The target was a ubiquitin-like domain-containing protein from Scenedesmaceae.

Target sequence: MDLGQLEATKAAWGDERAKEIAQEEGQDCSIVLQLPDGTQHPHTFKMGATVAYVKLQVEQAYSIPMGKQKLTTSQGKTLIDPLSLADCPGITPDAACLVLVSEIGE

Starting binder sequence: SRYMMKAALIYALEKWLRGFLKENGIKLSEEQIKKIAEDIADEVFRTGRHPKSRKGLEEVFEKFIAQN

Folding the sequences together gives this model.
């Protein structure tokens, strides 16, 4: 990592969080995906995985295009695709987390 | 796979970048949007660091837009 890029990265990305993400990358998170048909499907992801990656897995497993997916927690918080699960409110490795999958445009 | 993870991130960054551009009245070409999303994803995978919040993501967008 170049020094100039390191400084810009720290300013833009929150350098202290980068350390926390690296520590949690190997830690499993149990996510229960509730699909639009109401069925629930347990999955395991790494806490360092992005919400975008979760959406890709939903597309591959259930044929719901990533661009039509909206992921929300049981508390109504919409997950932000470029963020890791470690940065998502309501996602914790300590317990299974319910994540609702809805289709945008309905 | 790491390739699929990066592809998913690029797609997500393009989508969120388009929303940011619309909200702020910024016009960029399709080529510029794709390059910015790819550059950000390259940085994420090179450093292992992600934006921590919506505000952090928007600051990253502003930085990379200014570089383009």
């Amino acid at each position: 990592m170049d020094l100039g890029q390191l400084e810009a990265t720290k300013a833009a990305w929150g350098d202290e969080r980068a350390k926390e993400i690296a520590q949690e990358e190997g830690q499993d998170c149990s996510i229960v995906l509730q699909l639009p048909d109401g069925t629930q499907h347990p999955h395991t992801f790494k806490m360092g995985a992005t919400v975008a990656y979760v959406k890709l897995q939903v597309e591959q497993a259930y044929s719901i295009p990533m661009g039509k997916q909206k992921l929300t927690t049981s508390q109504g918080k919409t997950l932000i695709d470029p963020l890791s699960l470690a940065d998502c409110p309501g996602i914790t490795p300590d317990a299974a987390c319910l994540v609702l999958v809805s289709e945008i445009g309905e | 796979s790491r390739y699929m993870m990066k592809a998913a991130l690029i797609y997500a960054l393009e989508k969120w970048l388009r929303g940011f551009l619309k909200e702020n009245g910024i016009k960029l070409s399709e080529e510029q949007i794709k390059k910015i999303a790819e550059d950000i994803a390259d940085e994420v995978f090179r450093t292992g660091r992600h934006p921590k919040s919506r505000k952090g993501l928007e600051e990253v967008f502003e930085k990379f837009i200014a570089q383009n």

All structures were modelled, so every effect on binding described here is a prediction rather than a measurement.

## Candidate 1: positions 50 and 56

With the binder changes His50 to Arg and Gly56 to Thr, predicted affinity decreased. His50 had rested against target Thr50, while Gly56 had made no lasting contact. The candidate could not be placed reliably on the target, leaving the cause unclear. The starting design remained the template, the best design so far.

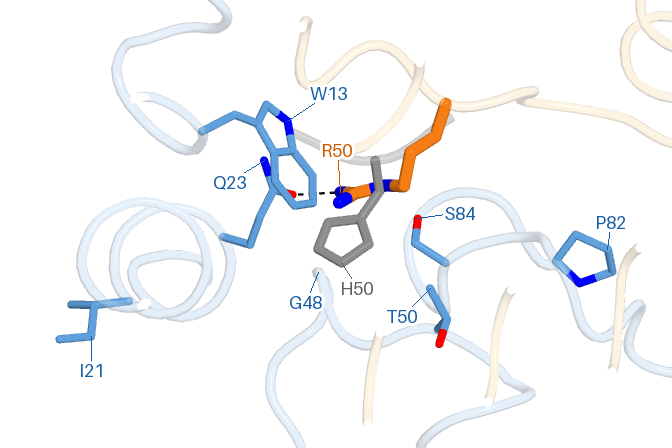
His50 to Arg, with the old side chain gray, the new one orange and target residues, including Thr50, Pro82 and Ser84, blue. Dashes in these pictures mark polar contacts in a single prediction; the text goes by what most predictions agree on, which may be fewer bonds.

## Candidate 2: positions 53 and 59

When Ser53 to Glu and Glu59 to Gln were present, the binder's hold was expected to loosen. Ser53 had grazed target Leu83, and Glu59 had lacked a steady partner. A charge beside that leucine may have been unfavorable, but no dependable pose emerged to support this. Both changes were dropped.

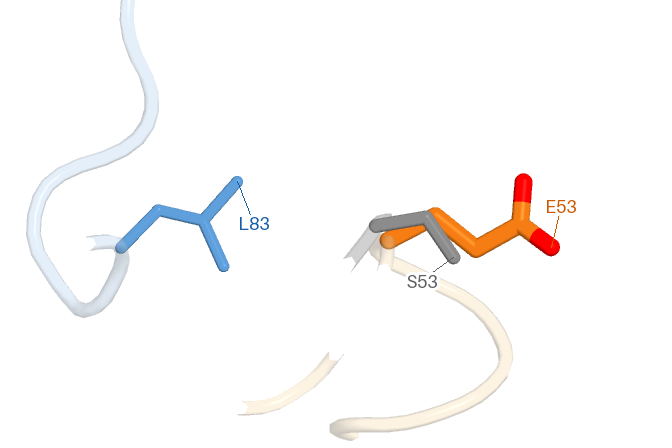
Ser53 to Glu beside target Leu83.

## Candidate 3: positions 15 and 47

The variant with Lys15 to Asp and Thr47 to Val was predicted to bind more tightly than the template. Lys15 had sat near target Lys55, whereas Asp15, in a shifted pose, sat near target Asp81. One like-charge pairing thus replaced another, and position 47 made no steady contact either way, so the contacts did not explain the gain. This candidate became the template.

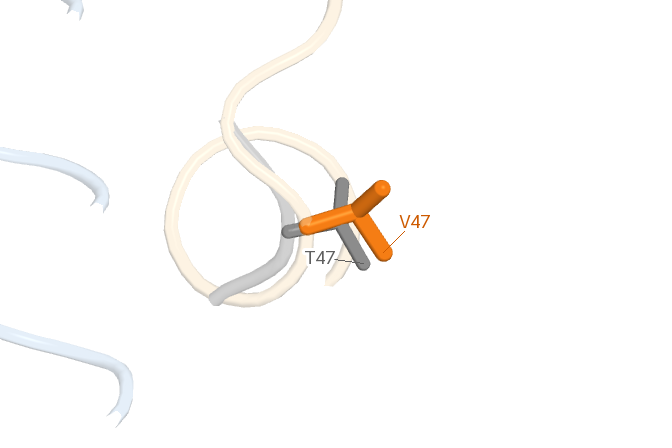
Thr47 to Val, with the old binder laid onto the new pose and no target residue close enough to draw.

## Candidate 4: positions 16 and 50

With Trp16 to Tyr and His50 to Arg, the binder's modelled grip improved. Tyr16, on the first helix, preserved the packing against target Ile80, Asp81 and Pro82, and binder Ala12 gained contact with that proline. In the loop, His50 had only brushed the surface, but Arg50 formed a hydrogen bond with target Ser84 and a salt bridge with target Asp87.

Arginine's reach and positive charge plausibly suited this site. Yet it had also appeared in the first candidate, so any benefit apparently depended on the accompanying residues. Both changes were kept.

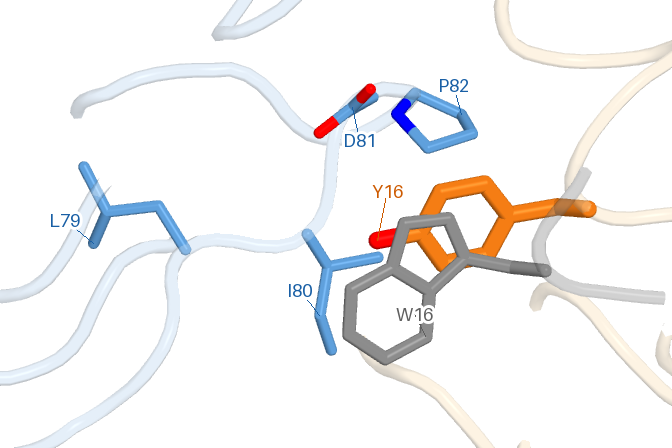
Trp16 to Tyr beside target Leu79, Ile80, Asp81 and Pro82.

## Candidate 5: positions 51 and 52

Carrying Pro51 to Leu and Lys52 to Tyr, the binder was predicted to attach far less firmly. Pro51 had lain against target Leu83 and Lys52 against target Asp87, and their replacements gave no reliable pose. Losing proline's rigidity, lysine's charge or both may have unsettled the loop. The template stood.

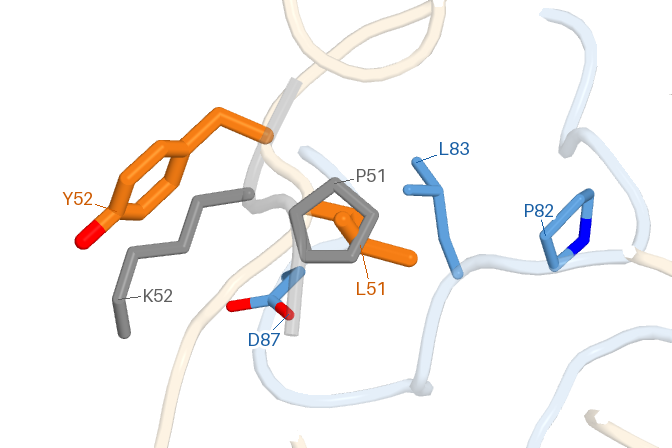
Pro51 to Leu and Lys52 to Tyr near target Pro82, Leu83 and Asp87.

## Candidate 6: positions 1, 11 and 49

Ser1 to Thr, Tyr11 to His and Arg49 to His were together computed to be strongly affinity-reducing. Tyr11 had covered target Met66 and Gly67, and the smaller, more polar histidine lost that contact, a possible cause. Thr1 gave up a light touch on target Tyr53, while position 49 remained without a partner.

The shifted pose brought binder Arg54 onto target Ile80 and separated binder Asp15 from target Asp81, evidently without compensating. The changes were discarded.

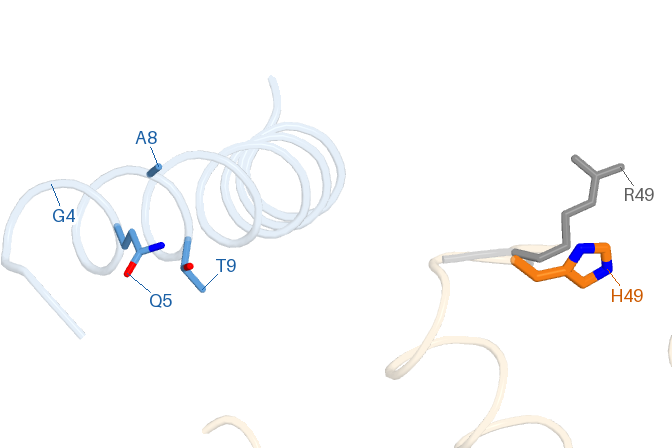
Arg49 to His with target Gly4, Gln5, Ala8 and Thr9.

## Candidate 7: positions 2 and 51

After Arg2 to Tyr and Pro51 to Ala, predicted affinity fell. Position 2 had no steady contact before or after. The pose moved, and Ala51 only skimmed target Leu83 and Asp87, where proline had packed against the leucine. This again suggested a role for Pro51, without isolating it. The template was retained.

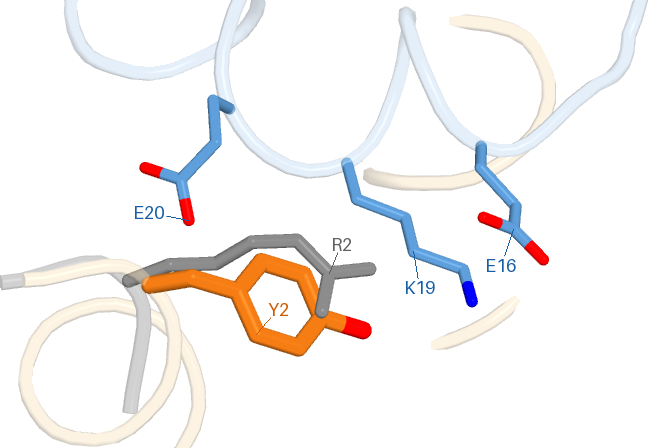
Arg2 to Tyr with target Glu16, Lys19 and Glu20.

## Candidate 8: positions 11 and 54

With Tyr11 to Phe and Arg54 to Gln in place, the binder's hold was expected to stay about the same. Despite a shift in pose, Phe11 still covered target Met66 and Gly67, suggesting that the ring mattered more than the hydroxyl. Gln54, like arginine, lightly touched target Ile80 and Leu83. Neither change was adopted.

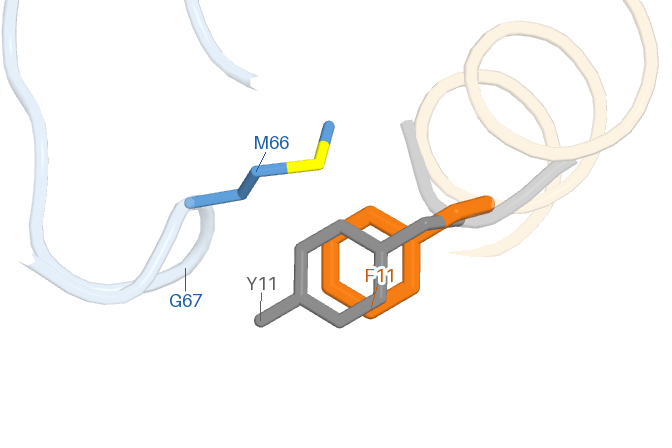
Tyr11 to Phe beside target Met66 and Gly67.

## Candidate 9: positions 9, 11 and 59

The variant with Leu9 to Asn, Tyr11 to His and Glu59 to Ala was predicted to bind far less tightly than the template. Leu9 had met target Pro82, Tyr11 had met target Met66 and Gly67, and Glu59 had made no steady contact. No trustworthy pose remained, perhaps because two packing residues on the first helix became more polar. The candidate was set aside.

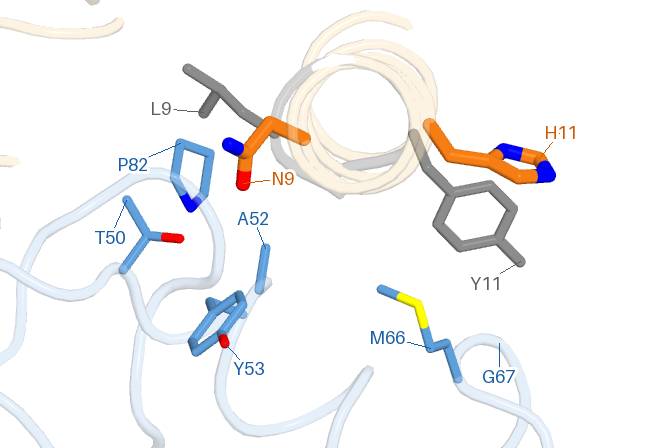
Leu9 to Asn and Tyr11 to His, laid onto the earlier pose, near target Met66, Gly67 and Pro82.

## Candidate 10: positions 43 and 54

With Glu43 to Leu and Arg54 to Val, the modelled grip was much worse. Glu43 had lacked a stable partner and Arg54 had only grazed target Ile80 and Leu83, yet the candidate had no clear placement. Those contacts did not account for so large a loss. The template was unchanged.

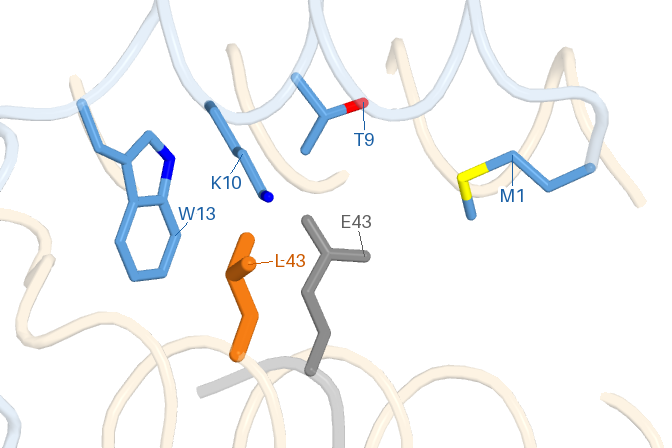
Glu43 to Leu with target Met1, Thr9, Lys10 and Trp13.

## Candidate 11: positions 5, 12 and 53

Carrying Met5 to Phe, Ala12 to Val and Ser53 to Tyr, the binder was expected to attach far less firmly. Met5 had leaned on target Tyr53, Ala12 had fitted against target Asp81 and Pro82, and Ser53 had brushed target Leu83. All three replacements added bulk, so crowding was plausible, though the pose was too uncertain to show it. None was kept.

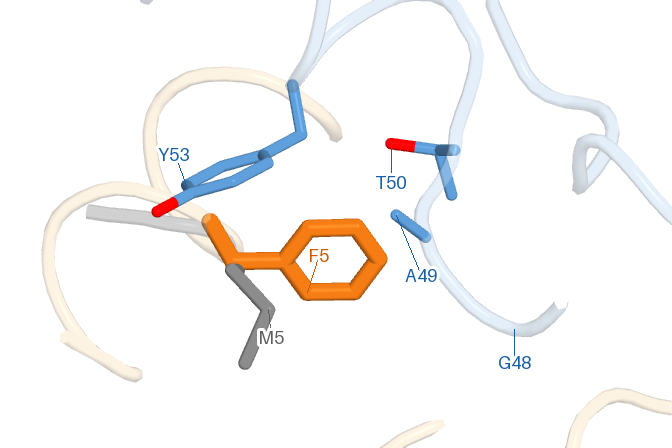
Met5 to Phe, laid onto the earlier pose, near target Thr50 and Tyr53.

## Candidate 12: positions 5 and 52

Met5 to Gln and Lys52 to Arg were together computed to be affinity-enhancing. Gln5 maintained the contact with target Tyr53. In an altered pose, Arg52 still lay against target Asp87 and added a salt bridge to it, although it also approached the positive target Arg17. The attraction may have outweighed the repulsion, but neither change was tested alone. Both entered the template.

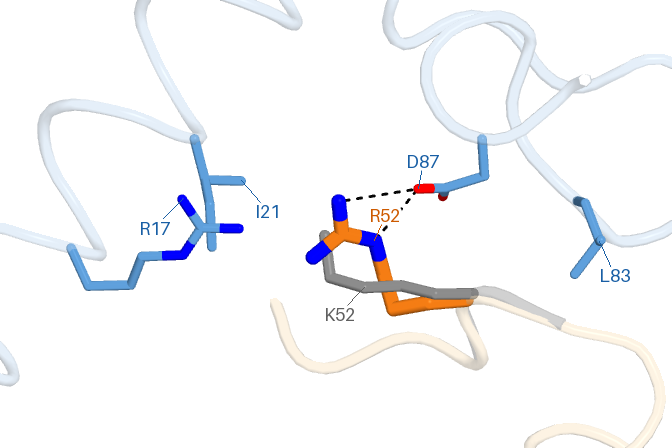
Lys52 to Arg, with the old binder laid onto the new pose, near target Arg17, Leu83 and Asp87.

## Candidate 13: positions 43, 47 and 67

Following Glu43 to Asp, Val47 to Thr and Gln67 to Leu, predicted affinity increased. The pose shifted, and two second-helix positions that had lacked partners now made light contact, Asp43 with target Leu3 and Thr47 with target Glu7. Position 67 still had none. Such faint contacts explained little, although the return to threonine showed that Val47 was dispensable here. All three changes were carried forward.

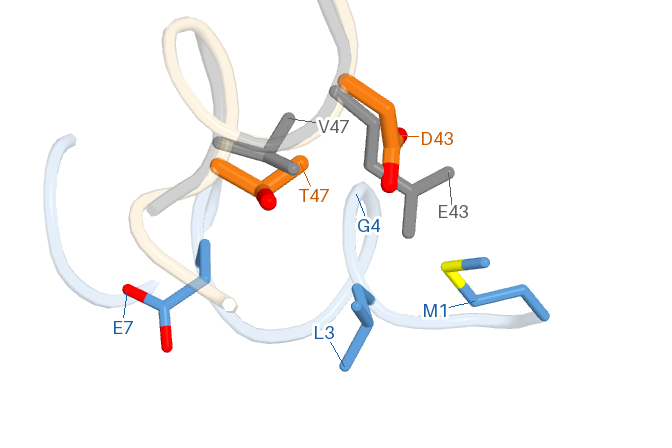
Val47 to Thr and Glu43 to Asp, with the old binder laid onto the new pose, near target Leu3 and Glu7.

## Candidate 14: positions 4 and 49

When Met4 to Val and Arg49 to Tyr were present, the hold was predicted to loosen. Met4 had reached target Leu56, whereas the shorter valine met target Tyr53 instead. Arg49 had by now settled against target Leu6, a contact tyrosine lost. Long, flexible side chains may have suited either site better. The template stood.

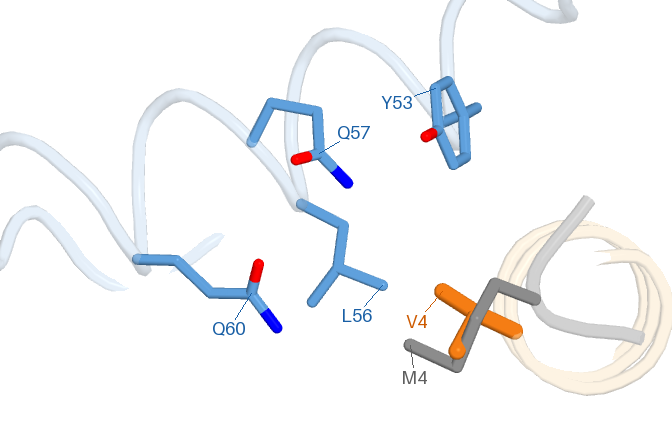
Met4 to Val near target Tyr53, Leu56, Gln57 and Gln60.

## Candidate 15: positions 12, 13 and 52

The variant with Ala12 to Asn, Leu13 to Asn and Arg52 to Gly was expected to bind far less tightly. Ala12 and Leu13 had both pressed against target Pro82, and Arg52 against target Asp87. No reliable pose was found. Polar amides probably suited the proline ring poorly, and glycine may have loosened the loop while removing its side chain contact. The changes were dropped.

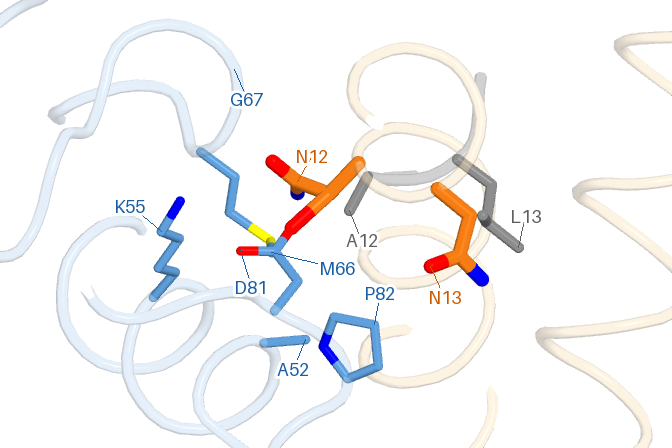
Ala12 to Asn and Leu13 to Asn near target Asp81 and Pro82.

## Candidate 16: positions 50, 52 and 64

With Arg50 to His, Arg52 to Ala and Phe64 to Leu, the computed grip was far worse. Both arginines had engaged target Asp87, so their removal was a likely reason that no convincing pose appeared. Phe64 had made no steady target contact, but an effect on the binder's fold could not be excluded. The template was retained.

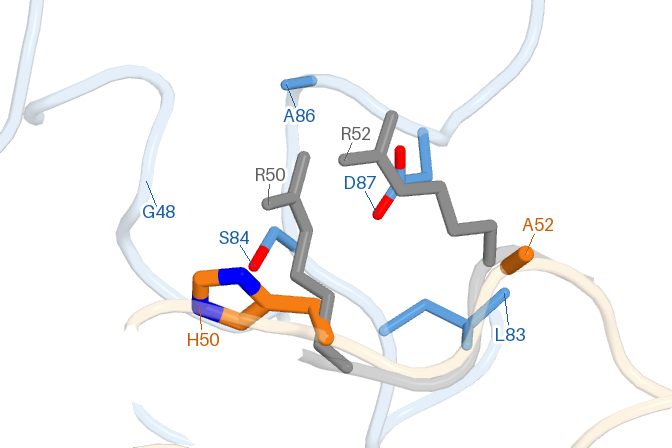
Arg50 to His and Arg52 to Ala, laid onto the earlier pose, near target Ser84 and Asp87.

## Candidate 17: positions 50 and 63

Carrying Arg50 to Glu and Lys63 to Arg, the binder was predicted to attach far less firmly. Glu50 hydrogen-bonded to target Ser84, but the salt bridge with target Asp87 gave way to two neighboring negative charges, probably the main cost. Position 63 lost a faint contact with target Met1. A salt bridge between binder Arg2 and target Glu24 arose in the shifted pose but did not make up the loss, and neither change was kept.

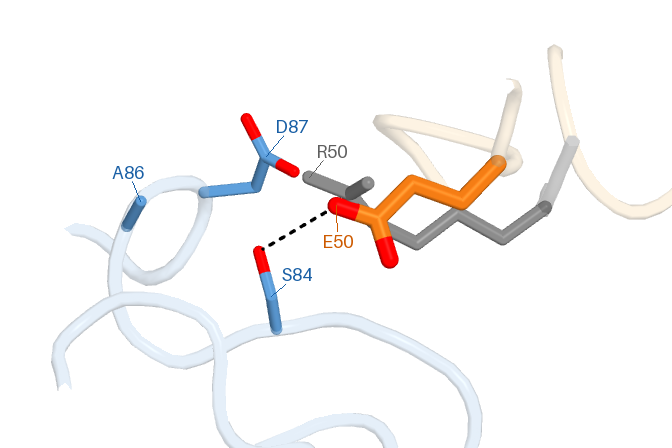
Arg50 to Glu beside target Ser84, Ala86 and Asp87.

## The final design

Candidate 13 was the best overall, with a confidently modelled interface and far better predicted binding than the starting design.

Final sequence: SRYMQKAALIYALEDYLRGFLKENGIKLSEEQIKKIAEDIADDVFRTGRRPRSRKGLEEVFEKFIALN

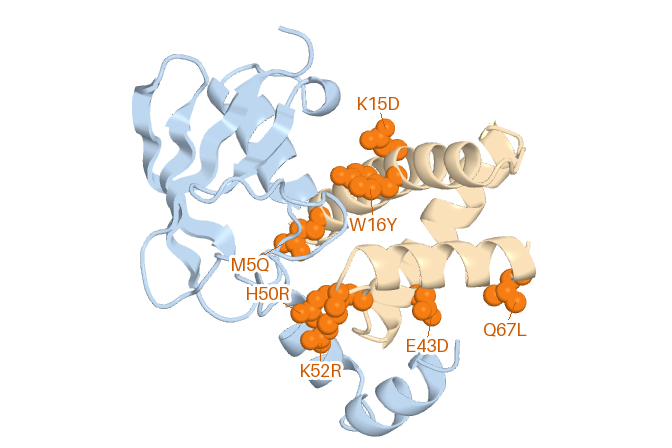
The final complex, with the target pale blue, the binder pale orange and side chains that differ from the start as orange spheres.

The predictions favored a first helix that packed closely around target Pro82, using hydrophobic Leu9 and Leu13, small Ala12 and aromatic Tyr16, joined by Leu57 from the third helix. Binder Met4, Gln5 and Ala8 met target Leu56, Tyr53 and Ala52, respectively, and either Tyr or Phe at binder position 11 appeared to suit target Met66.

In the binder's loop, they favored arginines at 50 and 52 facing target Asp87, proline at 51 against target Leu83, and Arg49 against target Leu6. Because changes always came in groups, each preference was an inference. On that evidence, the things to avoid were an acid at binder position 50, loss of the loop's positive charges or proline, histidine at 11, and added polarity or bulk around target Pro82.